The target was a bacterial protein containing a DUF3795 domain. Its binding site was a largely hydrophobic patch of β-strands, bordered by a helix and by loops bearing aromatic and charged side chains.

Target sequence: MCKNCDDIDTAFKNAQENPHKSFMPIYELLLSKIENEQLKIYAGDCKFKDMLKIIDEELHFTVCFYLQCPACGIFYFFGVCIRGAPVYKKLENITKKEIENMIWGKEGTFFKTDYC

Starting minibinder, 78 residues: LAEQVAAAARLAPRVYERNEGSPRKQARVRALARALRERTRQFERNMAEAAGNPELRDMIETQFMFFLMEPRFQLRRV

Folding the sequences together gives this model.
């Protein structure tokens, strides 16, 4: 569908079918796209590259992000927790305003999320 | 989802009592309990407004699970 984010669609689908597998391949794919400006952080709990430290040190139970393809505008949700399966969702019929209504301003759960 | 909210709400008074003698920890417990109540109310409002959109309702539930689990986690480690 969108050539800019087609690999995200495939990776999310495969990860959803194998929830016992590490989220690291997905993290690395998303990080690479963010660094190359092929994907932007719409809202999130922290800087994307800080996620691994937060999880490894168990500072918080969850870290999640709403991500957006700058080419087609599709949103993605990526969430991880220290004791549970990661969540990978493509958000096809959810608007920007609807996402904003679900989050607590810039803080999300307990982080200040100034990336937006 | 209702069972997880109830379990978290029951945890806060116990942690509050366990920390009698630490006003700082008791204040943190009250802040976490307040956050839990506020997030639950927002969840209920969002679900009521999303009645005609199954994808939105699924996402509201998903996000609430993430946001609910954090205050509960922090309560257990006060």
């Amino acid at each position: 569908m969108c050539k800019n984010c087609d690999d995200i669609d495939t990776a999310f689908k495969n990860a959803q079918e194998n929830p016992h597998k590490s989220f690291m391949p997905i993290y690395e794919l998303l990080l690479s796209k963010i660094e190359n400006e092929q994907l932007k952080i719409y809202a999130g709990d922290c800087k994307f590259k800080d996620m691994l430290k937060i999880i490894d040190e168990e500072l918080h139970f969850t870290v999640c992000f709403y991500l957006q393809c700058p080419a087609c505008g599709i949103f993605y949700f990526f969430g991880v927790c220290i004791r549970g399966a990661p969540v990978y969702k493509k958000l096809e019929n959810i608007t920007k305003k609807e996402i904003e209504n679900m989050i607590w301003g810039k803080e999300g759960t307990f982080f200040k999320t100034d990336y937006c | 989802l209702a069972e997880q909210v109830a379990a978290a709400a029951r945890l806060a008074p116990r942690v509050y009592e366990r920390n009698e003698g630490s006003p700082r920890k008791q204040a943190r417990v009250r802040a976490l309990a307040r956050a839990l109540r506020e997030r639950t109310r927002q969840f209920e409002r969002n679900m009521a407004e999303a009645a005609g959109n199954p994808e939105l309702r699924d996402m509201i539930e998903t996000q609430f699970m993430f946001f609910l689990m954090e205050p509960r986690f922090q309560l257990r480690r006060v």

The binder lay across this site mainly through its third helix. All structures and binding outcomes described here were computed, not measured. Each design was made from, and compared with, the best one so far, called the parent.

## Design 1: Positions 60 and 77

In helix 3, I60→Y replaced an isoleucine resting on target M102, and R77→K an arginine hydrogen-bonded to the backbone of target E58. Predicted binding was weaker, and neither was kept. The tyrosine still met M102, but the lysine found no steady partner and the binder shifted, perhaps to accommodate the larger ring.

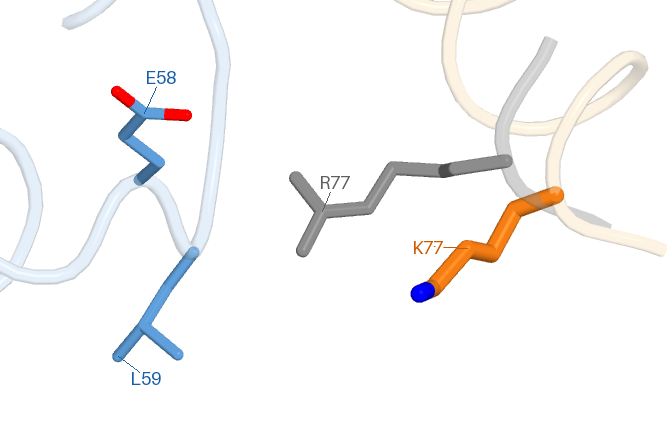
R77→K beside target E58 and L59, with the old side chain gray, the new one orange and target residues blue. Each close-up shows one of several predicted models, with close polar atoms joined by dashes; the text counts only contacts that most of the models share.

## Design 2: Along helix 3

D58→E lengthened an acid paired with target K89, P71→L replaced a proline with no steady contact, and R77→K again changed the arginine bonded to target E58. The modelled interface improved greatly, and this became the parent.

The glutamate kept the salt bridge and also lay against K89, the leucine reached target F111, and the lysine bonded to the backbones of target E58 and L59. Proline disrupts helical hydrogen bonding, so its removal may have steadied the helix, though no substitution was tested alone.

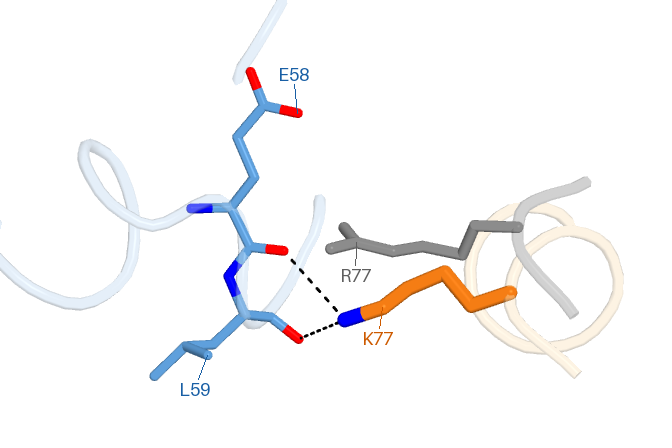
R77→K with target E58 and L59.

## Design 3: Positions 35, 53 and 73

A35→Y enlarged a helix 2 alanine touching target F111, and N53→Y replaced a loop asparagine bonded to target N93's backbone. F73→I removed a helix 3 ring nestled against target E58, H60, F61 and I82. The combination was expected to hurt and was dropped. Binder Y35 gained a hydrogen bond to target W104, but Y53 lost its partner and I73 reached only F61. The losses probably outweighed the gain.

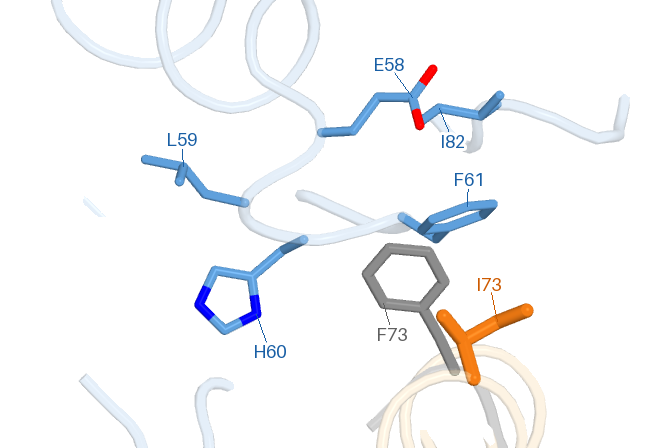
F73→I near target H60, F61 and I82.

## Design 4: Two rings in, one out

A31→W changed a helix 2 contact with target Y115, T62→Y a helix 3 contact with target V87 and K89, and F73→V the ring beside target H60, F61 and I82. Predicted binding was far weaker, so the parent stayed. The tryptophan found target W104 and F110, but the tyrosine kept only V87 and the valine only F61. Binder M59 and Q63 also stopped packing against target Y66, suggesting a disturbed central fit.

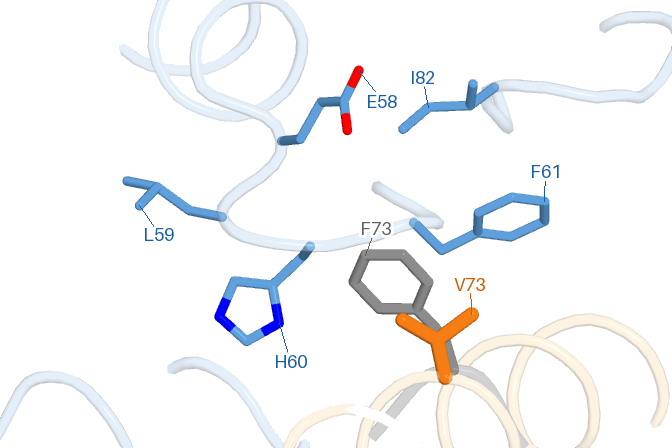
F73→V near target H60, F61 and I82.

## Design 5: Two tyrosines and an aspartate

A31→Y replaced the alanine beside target Y115, while L32→Y and L71→D replaced leucines touching target F111. The modelled interface fared about the same, and the parent was retained. Binder Y31 still met Y115, while Y32 and D71 made no lasting contact. The leucines' packing on F111 therefore seemed dispensable.

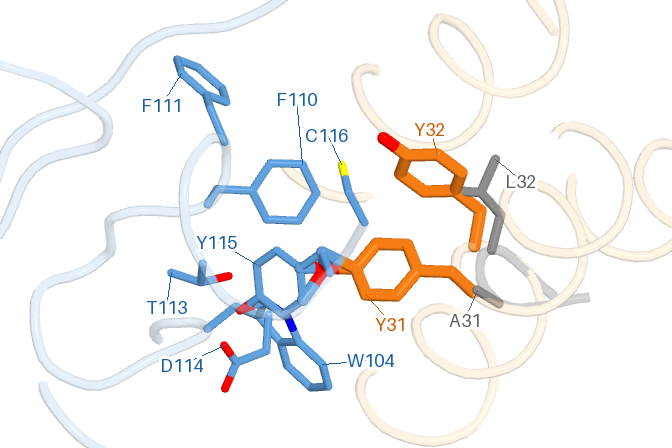
A31→Y and L32→Y near target F110, F111 and Y115.

## Design 6: Aromatics on helix 2

A35→W enlarged the alanine on target F111. R39→F replaced an arginine that lay on target W104 and bonded to M102's backbone. Predicted binding hardly changed, and neither was adopted. Both rings met W104, with the tryptophan also reaching target T113 and the phenylalanine I103. The new packing may only have offset what was lost.

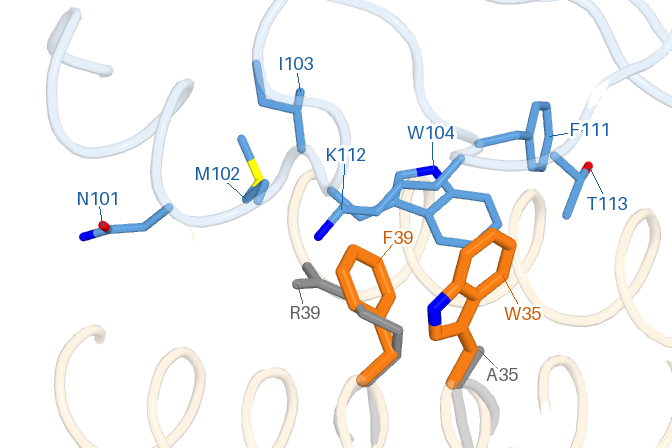
R39→F and A35→W with target I103, W104, F111 and T113.

## Design 7: The N-terminus and a loop

L1→M changed a residue with no steady target contact, and N53→R the asparagine bonded to target N93's backbone. The pair was predicted to strengthen binding, and this became the parent.

The arginine kept that bond and added a salt bridge to target E98, while the methionine stayed off the interface. Elsewhere, binder L32 and R39 gained contacts and E55 lost some. Position 53 seemed the likelier contributor, but the gain could have come from these wider adjustments rather than the salt bridge.

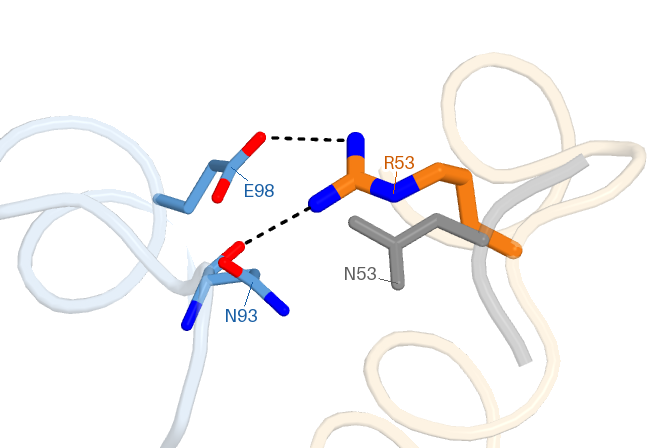
N53→R with target N93 and E98.

## Design 8: Two amides and a tryptophan

Q42→N shortened a helix 2 residue that grazed target N101. E58→Q neutralized the acid paired with target K89, and T62→W enlarged a threonine against that same lysine. By the model, this design was less likely to bind, and it was dropped. The asparagine bonded to N101's backbone, but the salt bridge became a hydrogen bond. The tryptophan settled on target V87 while binder F66 lost target F77, possibly through crowding.

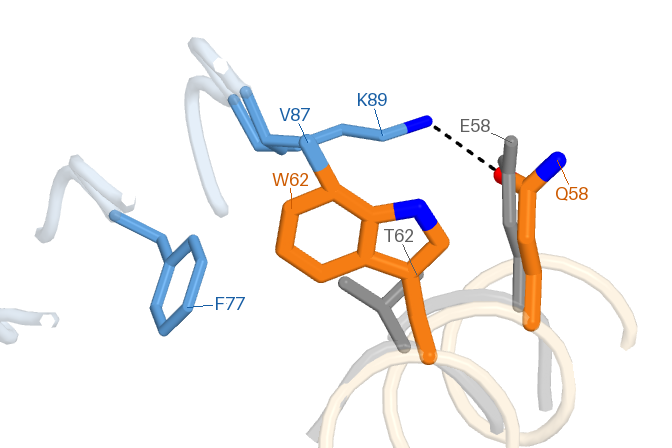
T62→W and E58→Q near target F77, V87 and K89.

## Design 9: Polar exchanges

R53→H replaced the arginine contacting target N93 and E98, and E58→D shortened the acid on target K89. In helix 3, Q74→R replaced a glutamine bonded to target H60 and touching F110. The predicted effect was negligible, and the parent stood. The histidine held N93 but not E98, the aspartate kept its salt bridge, and the new arginine bonded to F110's backbone. These positions apparently accepted several polar arrangements.

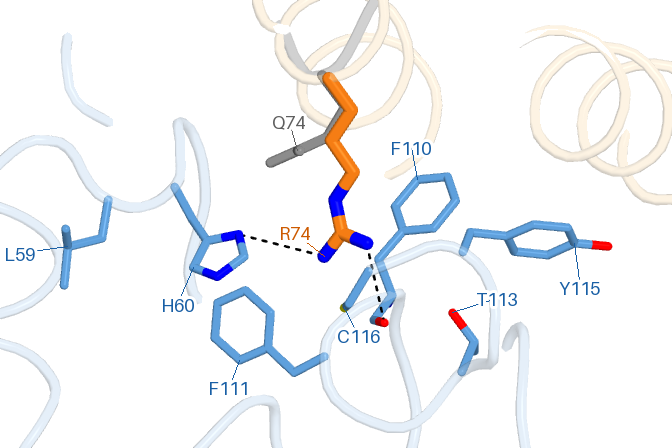
Q74→R near target H60 and F110.

## Design 10: Positions 59, 66 and 71

M59→R replaced a helix 3 methionine surrounded by target Y66, F77, K89, L91, I94 and M102. F66→M replaced a ring covering target T62, C64, F77, G79, V80 and V87, and L71→Y a leucine now on target F110. The modelled interface deteriorated, and nothing was kept.

The arginine retained only F77, L91 and M102, the new methionine lost G79, V80 and V87, and the tyrosine had no steady partner. The salt bridge to K89 also disappeared. A charge in hydrophobic surroundings and thinner coverage of the strands were both plausible causes.

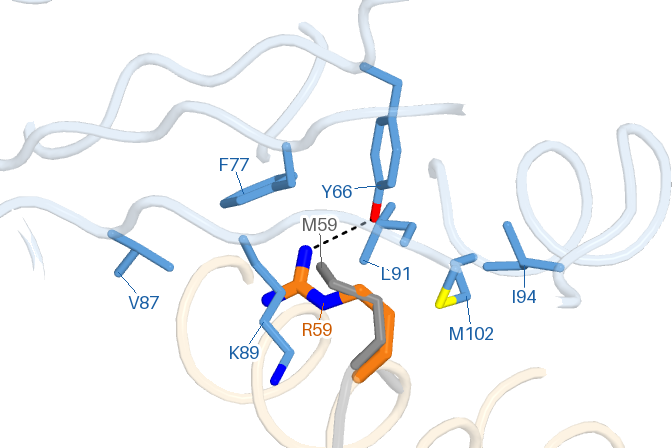
M59→R among target Y66, F77, K89, L91 and M102.

## Design 11: Positions 63 and 69

In helix 3, Q63→L replaced a glutamine hydrogen-bonded to target Y66 and touching M102. M69→H replaced a methionine on target F61 and T62. The pair was predicted to weaken binding and was set aside. The leucine turned to target F77, and the histidine kept only F61. Leucine cannot hydrogen-bond to a tyrosine hydroxyl, which may explain part of the decline.

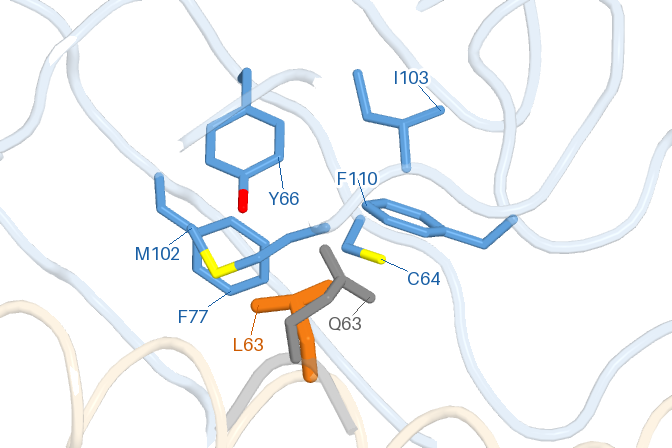
Q63→L near target Y66, F77 and M102.

## Design 12: Early in helix 3

L56→N replaced a leucine against target I94 and E98, and M59→E the methionine among target Y66, F77, L91 and their neighbors. These were expected to hurt considerably, and the parent remained. The asparagine bonded to E98, and the glutamate bonded to Y66 and paired with target K89. However, both lost I94, the glutamate lost F77, and binder E58 lost K89. The new polar bonds probably could not repay the lost packing and the cost of burying a charge.

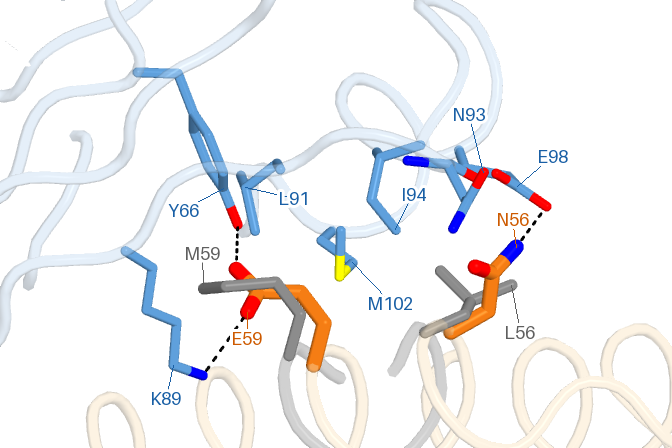
M59→E and L56→N with target Y66, K89, I94 and E98.

## Design 13: Two leucines

I60→L altered the contact with target M102. E70→L replaced a helix 3 glutamate that touched target F110 and hydrogen-bonded to target H60 and the backbones of F61 and T62. By the model, binding became much less likely, so both were discarded. Binder L60 still touched M102, and L70 lay against H60 and F110, but the glutamate's hydrogen bonds were gone. That loss was the likeliest cause.

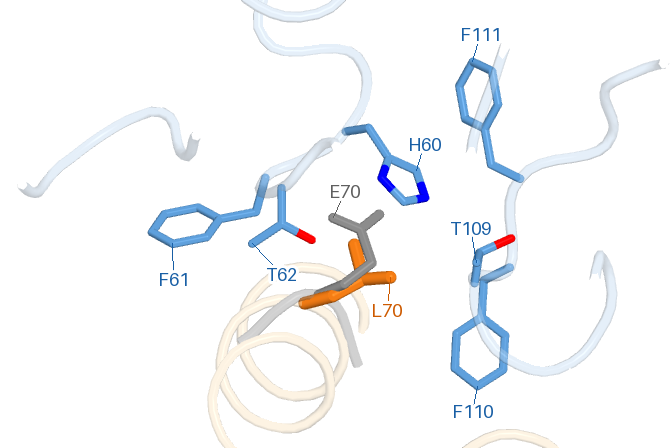
E70→L near target H60, F61, T62 and F110.

## Design 14: Aspartate and glycine

T62→D made the residue touching target K89 acidic, while E70→G removed the side chain bonded to target H60, F61 and T62. The modelled interface deteriorated sharply, and neither was kept. The aspartate formed a salt bridge with K89, but the glycine only brushed the target. This again pointed to the glutamate's hydrogen bonds, although glycine may also have loosened the helix.

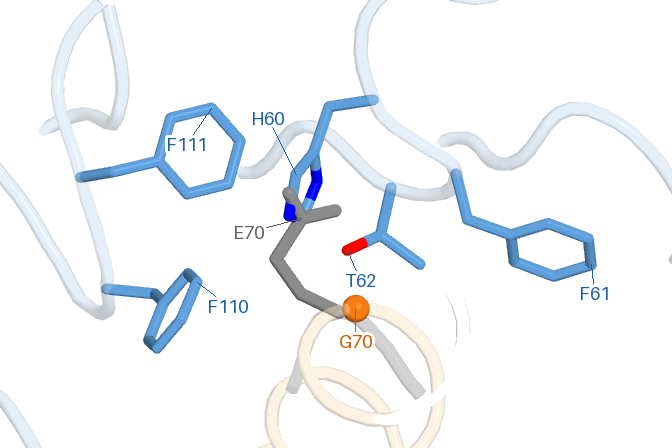
E70→G near target H60, F61 and T62.

## Design 15: Three charged residues

In helix 2, R28→Y replaced an arginine that skimmed target F110, and E38→V a glutamate with no steady contact. In helix 3, E55→R reversed a charge now just within reach of target I94. Predicted binding was essentially unchanged, and the parent stayed. The tyrosine met target Y115, the valine remained off the interface, and the new arginine made only glancing contact. These positions seemed to contribute little.

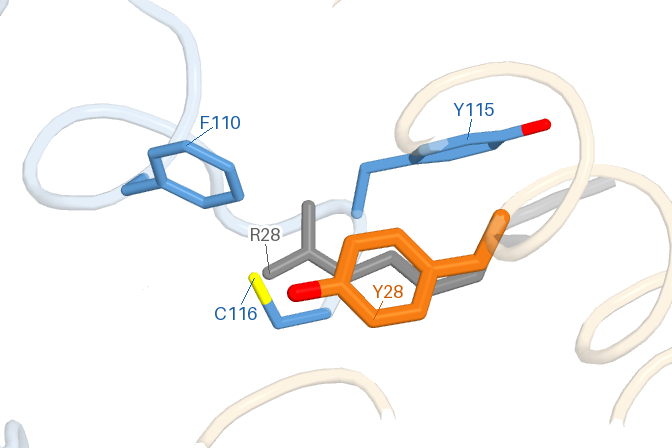
R28→Y near target F110, Y115 and C116.

## Design 16: β-branched side chains

R53→V removed the partner of target N93 and E98, Q63→I the glutamine bonded to target Y66, and F73→V the ring on target H60, F61 and I82. The set was predicted to weaken binding greatly and was dropped. Binder V53 lost contact, I63 moved to target F77 and I103, and V73 kept only F61. As before, losing the Y66 bond and the ring's reach probably mattered, and β-branched residues also tend to suit helices poorly.

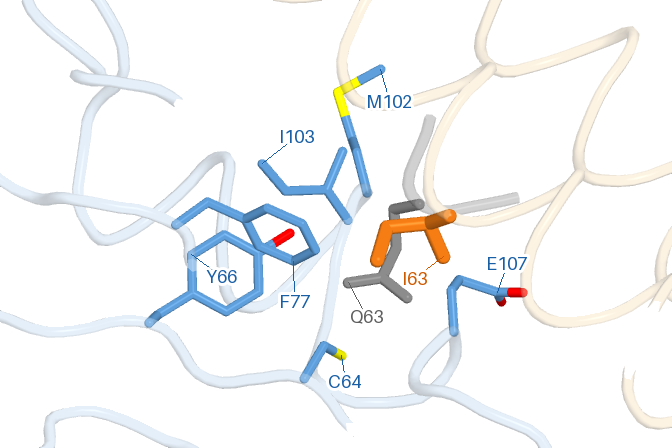
Q63→I near target Y66, F77 and I103.

## Design 17: Two acids and a tyrosine

R53→E reversed the charge paired with target E98, and P54→D replaced a proline at the start of helix 3 with no steady contact. F73→Y added a hydroxyl to the ring on target H60, F61 and I82. Predicted binding held about level, and the parent was retained.

The tyrosine preserved the ring's packing and bonded to target E58's backbone, while the aspartate stayed off the target. The glutamate put a like charge near E98, but binder E55 regained bonds to target E92 and N93. Either these gains compensated, or the salt bridge had mattered little.

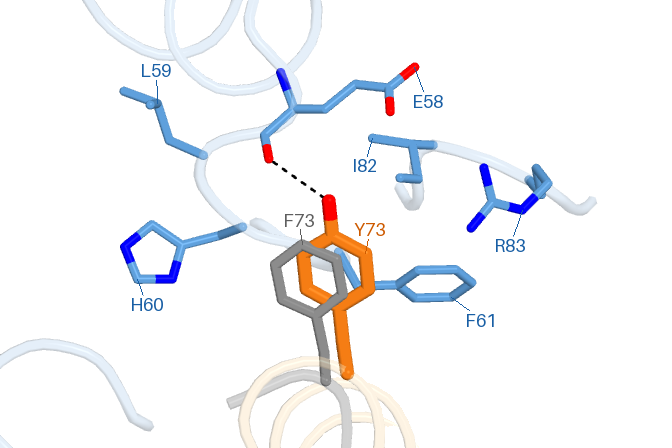
F73→Y with target E58, H60, F61 and I82.

## What the predictions favored

Design 7 was the best overall, carrying L1→M, N53→R, D58→E, P71→L and R77→K. Its predicted binding was far stronger than the starting design's, and its interface was modelled with confidence.

Final sequence: MAEQVAAAARLAPRVYERNEGSPRKQARVRALARALRERTRQFERNMAEAAGRPELREMIETQFMFFLMELRFQLRKV

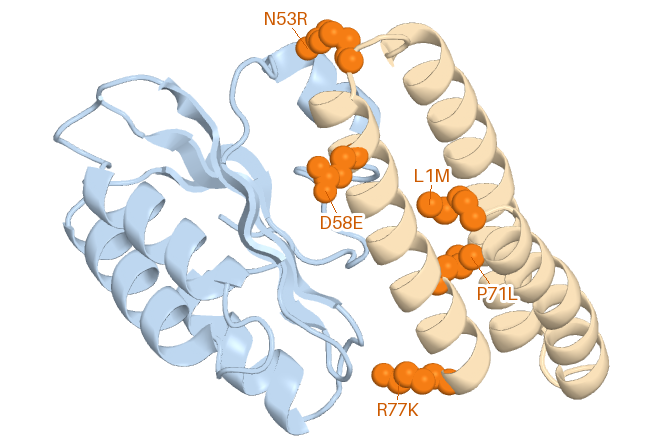
The final complex, with the target pale blue, the binder pale orange and side chains that differ from the start as orange spheres.

Because substitutions always came in groups, the preferences at single positions remain inferences. The predictions favored a third helix without proline at 71, with hydrophobic L56 and M59 facing the target patch around L91 and I94. They also favored binder F66 across the strands, M69 on target F61, and phenylalanine or tyrosine at 73 against target H60, F61 and I82.

Among these sat specific polar partners: binder Q63 for target Y66, binder E70 for target H60 and the adjoining backbone, and either acid at 58 for target K89. Position 53 accepted arginine, histidine or glutamate, and positions 55 and 74 and much of helix 2 also appeared tolerant.

The predictions disfavored designs with a charge at 59, bulky aromatics at 60 or 62, valine or isoleucine at 73, or no hydrogen-bonding side chain at 63 or 70.